# Editing a nanobody against a GNAT family acetyltransferase

The target was a GNAT family acetyltransferase from Eubacteriales.

Target sequence: MVKREDLYGIAYYKKAVYYGSTKPDLRFRIAWNKKDDTLEAAVWKEPYCYDVTPEEEIERKVFSANDEGLCQITDWINEKAN

Starting nanobody, numbered sequentially along the chain: QVQLVESGGGSVQPGESLRLSCQASGRGSNLYHRAWYRQAPGKQRELVARISKNEVTLYGDSAWGRFTISRDNTRNTVYLQMTSLNVEDTAVYYCNGIRFLDGNYLNYEEYWGRGTQVTVSS

Predicted starting complex, target first:
Amino acid sequence: MVKREDLYGIAYYKKAVYYGSTKPDLRFRIAWNKKDDTLEAAVWKEPYCYDVTPEEEIERKVFSANDEGLCQITDWINEKAN
Amino acid sequence: QVQLVESGGGSVQPGESLRLSCQASGRGSNLYHRAWYRQAPGKQRELVARISKNEVTLYGDSAWGRFTISRDNTRNTVYLQMTSLNVEDTAVYYCNGIRFLDGNYLNYEEYWGRGTQVTVSS
């Protein structure tokens, strides 16, 4: 289960893209869209990295680029890890 | 009082693998986050990988797909398994850890090791 403290703060996501994983087999990517000032979260299942995973296997959702958005991303990741 | 000691650094050729270890000791050394950062000459320190007590991992873009972080809480040790190494991975690798204070993730202490040199050259 992912907690908010397992993710970086918003300042980090505004500087770089970070990839992550949580048990049992969920991978995720969180990236800032500077133009819209939003966060795009992507989730997919093992075994491949983001770049080679078929597009139809990646699920994406957009959130506010702030701490509240990161909390919502945490909840969404946990929902998809089930 | 928390001490972080890295080991496993060294020189390797491109394409080879290397495993780094970081042991924590001292009072309060059961850290929530354990991480590896690296700093190459002339560059800023960057995240390589981080793992939480919940085994949630984060990776920097350069490490994603090639490096794996893991932790052994019984030995109070974290590992970085590096594969497919290339010249751009040459850096000092630092062990890092975070302890949260009073159950508040906004209030924390951060600890650093002295670093271990990894050199990739042919």

All structures and binding outcomes were computed from models of the complex, not measured.

## Trial 1: arginine 50 to asparagine

With arginine 50 changed to asparagine in CDR2, predicted association with the target improved greatly. Arginine had hydrogen-bonded to the backbone of target Asp6 and packed against Tyr8. Asparagine kept the packing and hydrogen-bonded to Tyr8 itself.

Nearby, binder Tyr37 switched its hydrogen bond from target Tyr8 to Tyr12, while binder Leu47 gained contact with Tyr12 and binder His33 with Tyr8. The shorter side chain probably let these tyrosines settle against the nanobody. This design became the current lead.

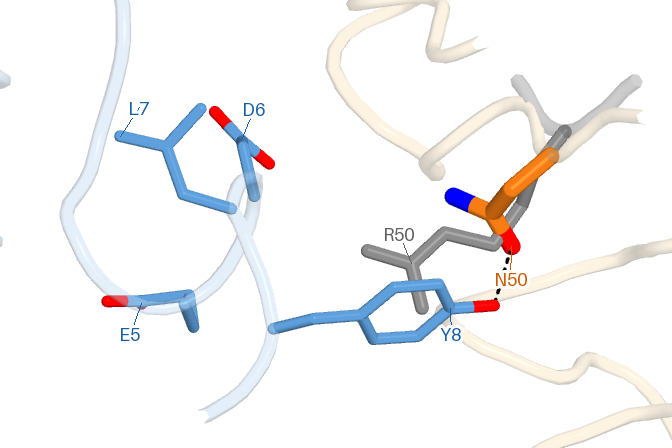
Arginine 50 to asparagine near target Asp6 and Tyr8, with the old side chain gray, the new one orange and target residues blue. These views use one predicted model apiece and draw its polar contacts as dashes; the text goes by what most predictions agree on, which may be fewer bonds.

## Trial 2: serine 52 to alanine and valine 56 to asparagine

Introduced into the current lead, serine 52 to alanine and valine 56 to asparagine produced a large predicted loss in binding. In CDR2, Ser52 had hydrogen-bonded to target Asp6, and Val56 had rested against target Val2, Asp6 and Phe28. The pair removed a hydroxyl and made a hydrophobic position polar, but no reliable pose emerged to show which mattered.

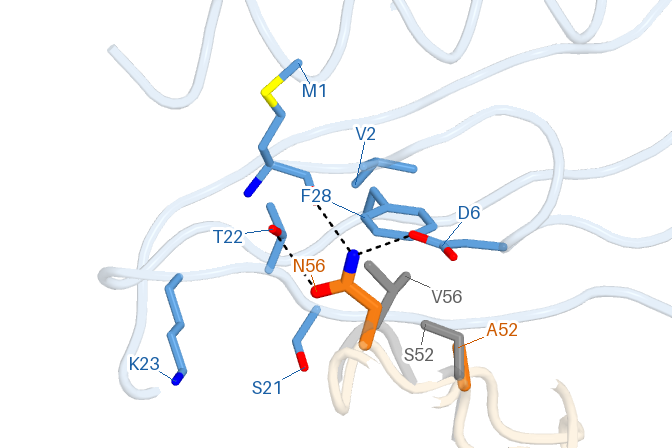
Serine 52 to alanine and valine 56 to asparagine near target Val2, Asp6 and Phe28.

## Trial 3: leucine 58 to arginine

Changing CDR2 leucine 58 to arginine was predicted to compromise binding severely. Leucine had packed against target Leu7 and Phe28. The variant could not be placed with confidence, plausibly because a long, charged side chain suited this hydrophobic patch poorly.

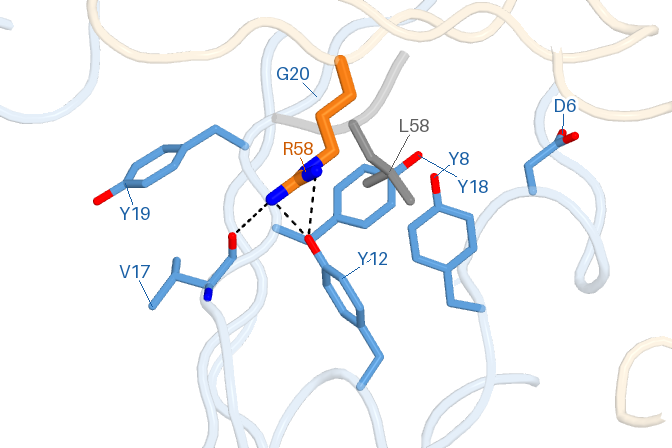
Leucine 58 to arginine near target Tyr8, Tyr18 and Tyr19.

## Trial 4: valine 56 and threonine 57 to asparagine

Valine 56 and threonine 57 were both changed to asparagine, and predicted affinity worsened sharply. Asn56 gained hydrogen bonds to target Asp6 and the Met1 backbone but lost valine's contact with Phe28. Thr57 had made backbone and side-chain hydrogen bonds with target Ser21, which Asn57 only grazed.

Binder Glu55 also lost its salt bridge to target Lys23, and binder Asp61 its backbone bond to Val17. Together, the edits apparently loosened CDR2 from the target's strand.

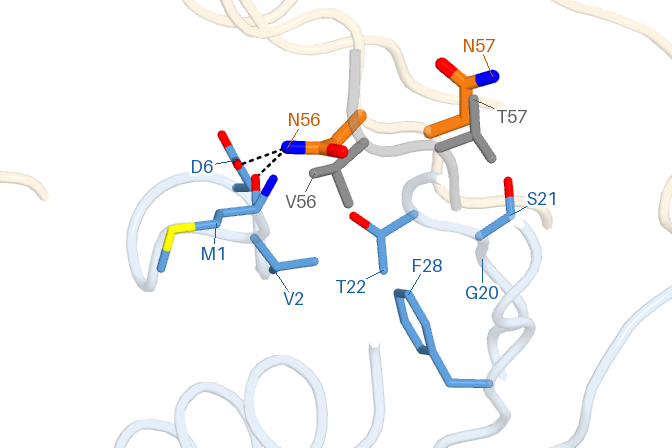
Valine 56 and threonine 57 to asparagine near target Asp6, Ser21 and Phe28.

## Trial 5: asparagine 54 to valine

With asparagine 54 changed to valine, modelled association deteriorated greatly. This CDR2 asparagine had hydrogen-bonded to target Asp6 and the Met1 backbone. Valine, whose side chain cannot form such bonds, hardly reached either residue, suggesting that the site needed a polar partner.

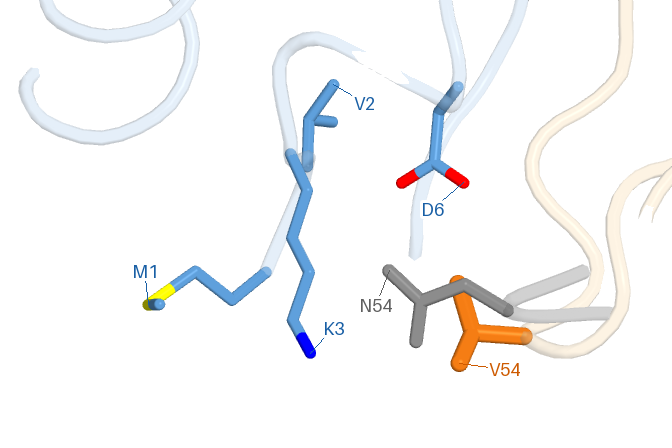
Asparagine 54 to valine beside target Met1 and Asp6.

## Trial 6: leucine 106 to tyrosine

Leucine 106 to tyrosine, in CDR3, produced essentially no net change in predicted binding. Leucine had made no lasting target contact, whereas tyrosine hydrogen-bonded to target Asp67. Such a bond may have done little more than replace one to water. The edit was not kept.

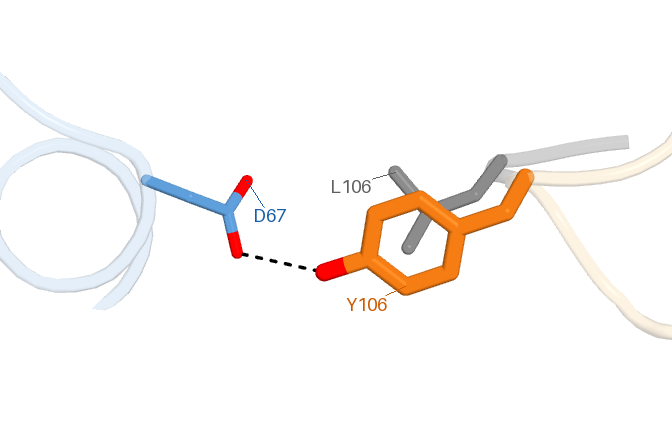
Leucine 106 to tyrosine near target Asp67.

## Trial 7: alanine 35 to tyrosine and asparagine 54 to valine

Combining alanine 35 to tyrosine with asparagine 54 to valine was predicted to weaken binding severely. No dependable pose was found. Ala35, in CDR1, had only brushed target Tyr8, and a ring there might have caused crowding. However, Val54 alone had already been very damaging, so the tyrosine's effect remained unknown.

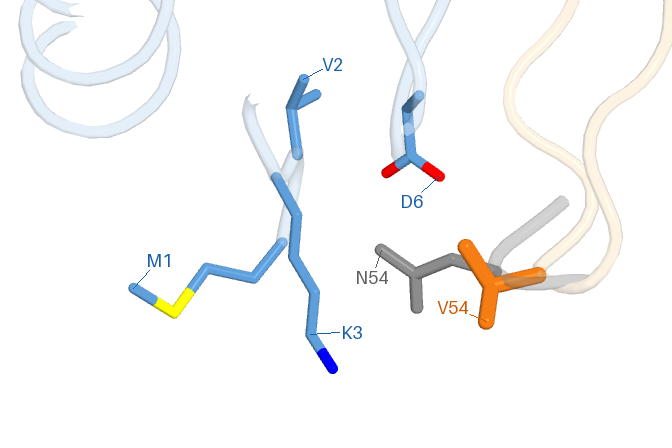
Asparagine 54 to valine near target Met1, Lys3 and Asp6.

## Trial 8: threonine 57 to glutamate and tyrosine 105 to lysine

Threonine 57 became glutamate and tyrosine 105 became lysine, and predicted affinity improved. Glu57 preserved the backbone pairing and a side-chain hydrogen bond with target Ser21, while binder Leu58 shifted from target Leu7 to Tyr18.

In CDR3, Lys105 kept tyrosine's contact with target Glu5, lost its hydrogen bond to Asp67 and brought a like charge near Arg4. These mixed changes did not clearly explain the gain, and neither edit could be credited alone. Both entered the current lead.

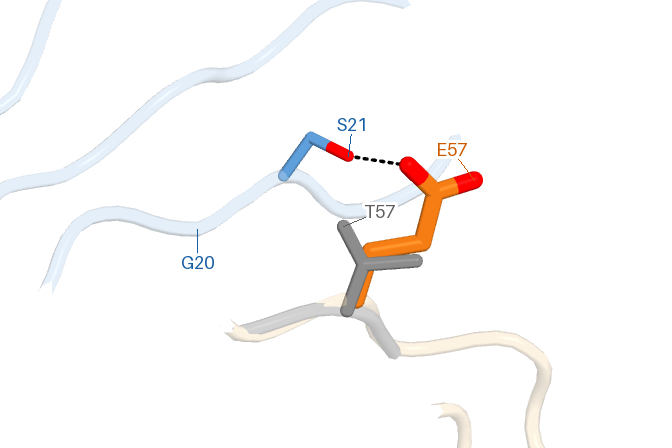
Threonine 57 to glutamate beside target Gly20 and Ser21.

## Trial 9: asparagine 50 to arginine

With asparagine 50 returned to arginine, predicted association deteriorated. The residue again hydrogen-bonded to the backbone of target Asp6 instead of to Tyr8. Binder Tyr37 and Leu47 lost target Tyr12, and binder His33 lost Tyr8. This reversal supported the reading of the first trial, and Asn50 stayed.

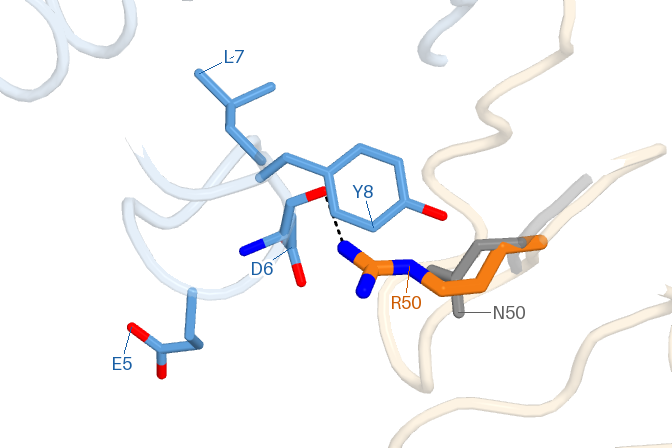
Asparagine 50 to arginine near target Asp6 and Tyr8.

## Trial 10: glutamate 55 to aspartate

Introduced into the current lead, glutamate 55 to aspartate produced a predicted gain in binding. Both CDR2 acids lay against target Lys23 and formed a salt bridge with it, so the contacts did not explain the difference. The shorter side chain may have given up less freedom on pairing. Asp55 was carried forward.

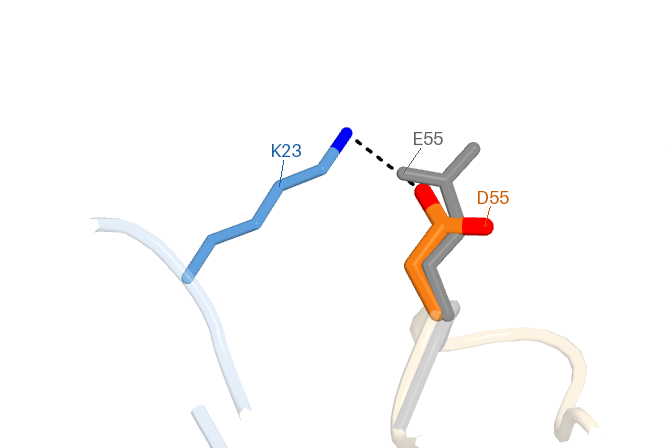
Glutamate 55 to aspartate beside target Lys23.

## Trial 11: tyrosine 32 to glycine

Changing CDR1 tyrosine 32 to glycine was predicted to compromise binding. Tyrosine had packed against target Glu5 and Asp6 and hydrogen-bonded to Asp6; glycine held neither. Binder His33 also lost its packing against Asp6, and binder Phe100 against Glu5, suggesting that the ring had supported neighboring contacts.

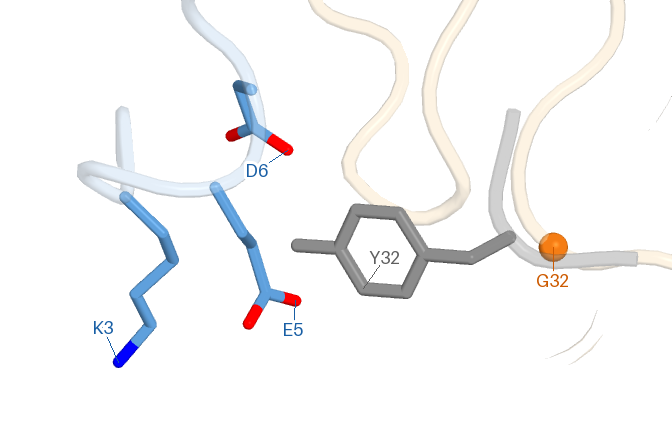
Tyrosine 32 to glycine near target Glu5 and Asp6.

## Trial 12: tyrosine 59 to leucine

Tyrosine 59, in CDR2, was changed to leucine, and predicted affinity worsened. Its backbone hydrogen bond to target Tyr19 survived, but binder Val56 lost contact with target Phe28. The ring may have acted indirectly by steadying CDR2.

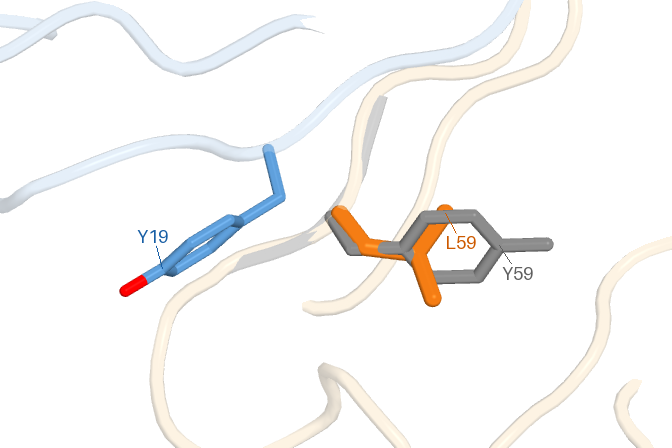
Tyrosine 59 to leucine beside target Tyr19.

## Trial 13: tyrosine 59 to lysine

With tyrosine 59 changed to lysine, modelled association deteriorated. The backbone bond to target Tyr19 again persisted. However, binder Tyr37 and Leu47 lost target Tyr12, and binder Leu58 moved from Tyr18 to Leu7. Both a hydrophobic and a charged replacement had now disturbed other contacts, consistent with a supporting role for tyrosine.

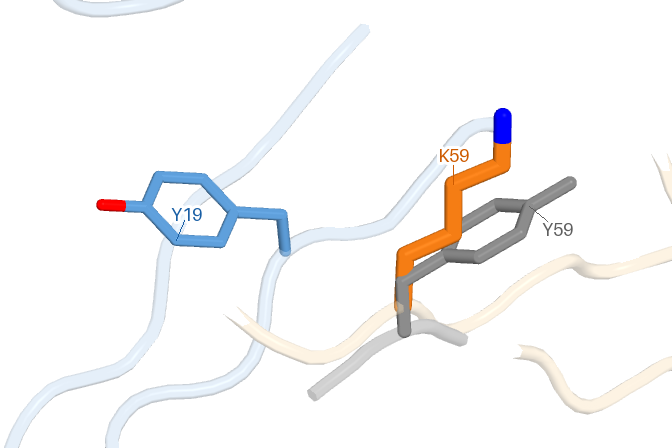
Tyrosine 59 to lysine beside target Tyr19.

## Trial 14: tyrosine 32 to serine

Tyrosine 32 to serine produced a predicted loss in binding. Serine made no stable target contact, and binder His33 again lost its packing against target Asp6. A hydroxyl was apparently insufficient without the ring's reach and surface.

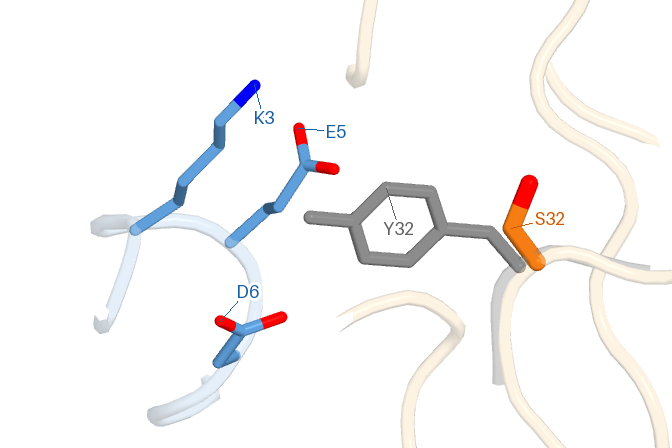
Tyrosine 32 to serine near target Glu5 and Asp6.

## Trial 15: asparagine 50 to phenylalanine and valine 56 to tyrosine

Changing asparagine 50 to phenylalanine and valine 56 to tyrosine was predicted to impair binding severely. Phenylalanine could not supply the hydrogen bond to target Tyr8, and tyrosine added bulk where valine had met target Val2, Asp6 and Phe28. Crowding was plausible, but the pose was uncertain and the edits' effects could not be separated.

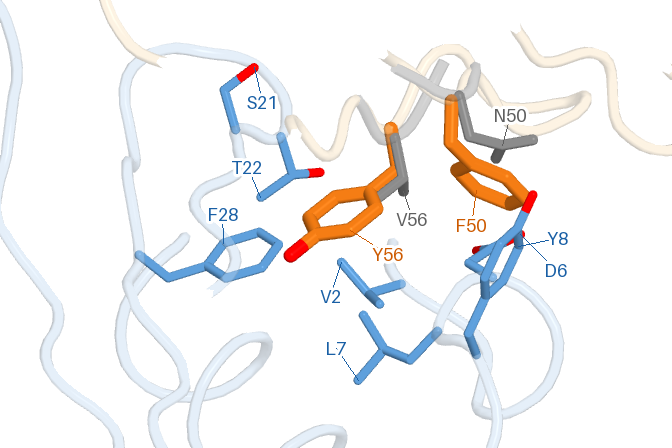
Asparagine 50 to phenylalanine and valine 56 to tyrosine, laid onto the earlier design's pose, near target Val2, Tyr8 and Phe28.

## Trial 16: tyrosine 32 to histidine and phenylalanine 100 to asparagine

Tyrosine 32 became histidine and CDR3 phenylalanine 100 became asparagine, and predicted affinity worsened sharply. Both original rings had rested against target Glu5, and neither replacement kept a steady target contact. The loss fitted the earlier results at position 32, although each edit's share was unknown.

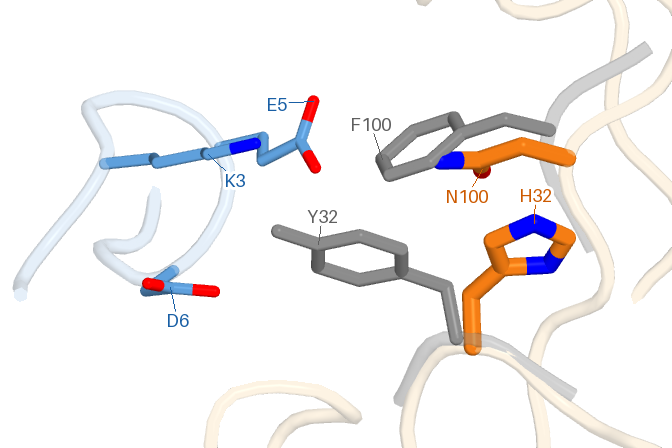
Tyrosine 32 to histidine and phenylalanine 100 to asparagine near target Glu5 and Asp6.

## The final design

The best design came from trial 10 and carried Asn50, Asp55, Glu57 and Lys105. Its interface was modelled with confidence, and its predicted binding far exceeded that of the starting nanobody.

Final sequence: QVQLVESGGGSVQPGESLRLSCQASGRGSNLYHRAWYRQAPGKQRELVANISKNDVELYGDSAWGRFTISRDNTRNTVYLQMTSLNVEDTAVYYCNGIRFLDGNKLNYEEYWGRGTQVTVSS

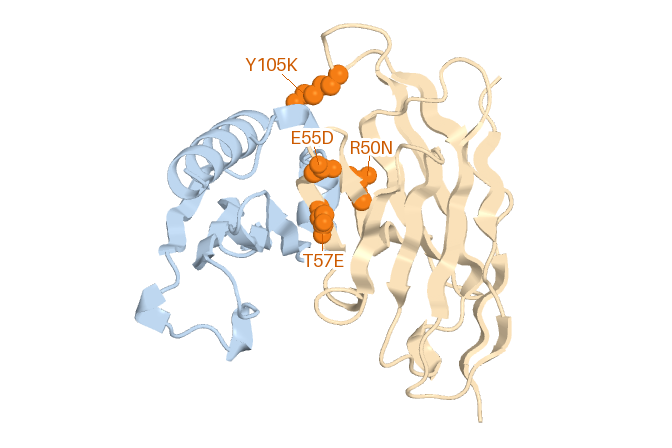
The final complex, with the target pale blue, the binder pale orange and side chains that differ from the start as orange spheres.

## What the target wants from a binder

The predictions favored hydrogen-bond donors around target Asp6, supplied by binder Tyr32, Ser52 and Asn54. They also favored a compact, polar Asn50 against target Tyr8, with binder Tyr37 and Leu47 meeting Tyr12.

Along the target's strand, the favored designs paired the backbones of binder residues 57, 59 and 61 with target Ser21, Tyr19 and Val17, and kept tyrosine at 59. Hydrophobic Val56 and Leu58 covered target Phe28, and aspartate was preferred to glutamate opposite target Lys23.

The predictions disfavored arginine at binder positions 50 and 58, valine at 54 and smaller residues at 32. Every replacement of Val56 also fared poorly, though always alongside another edit. New hydrogen bonds offered no predicted benefit when they came with a loss of established packing and backbone pairing.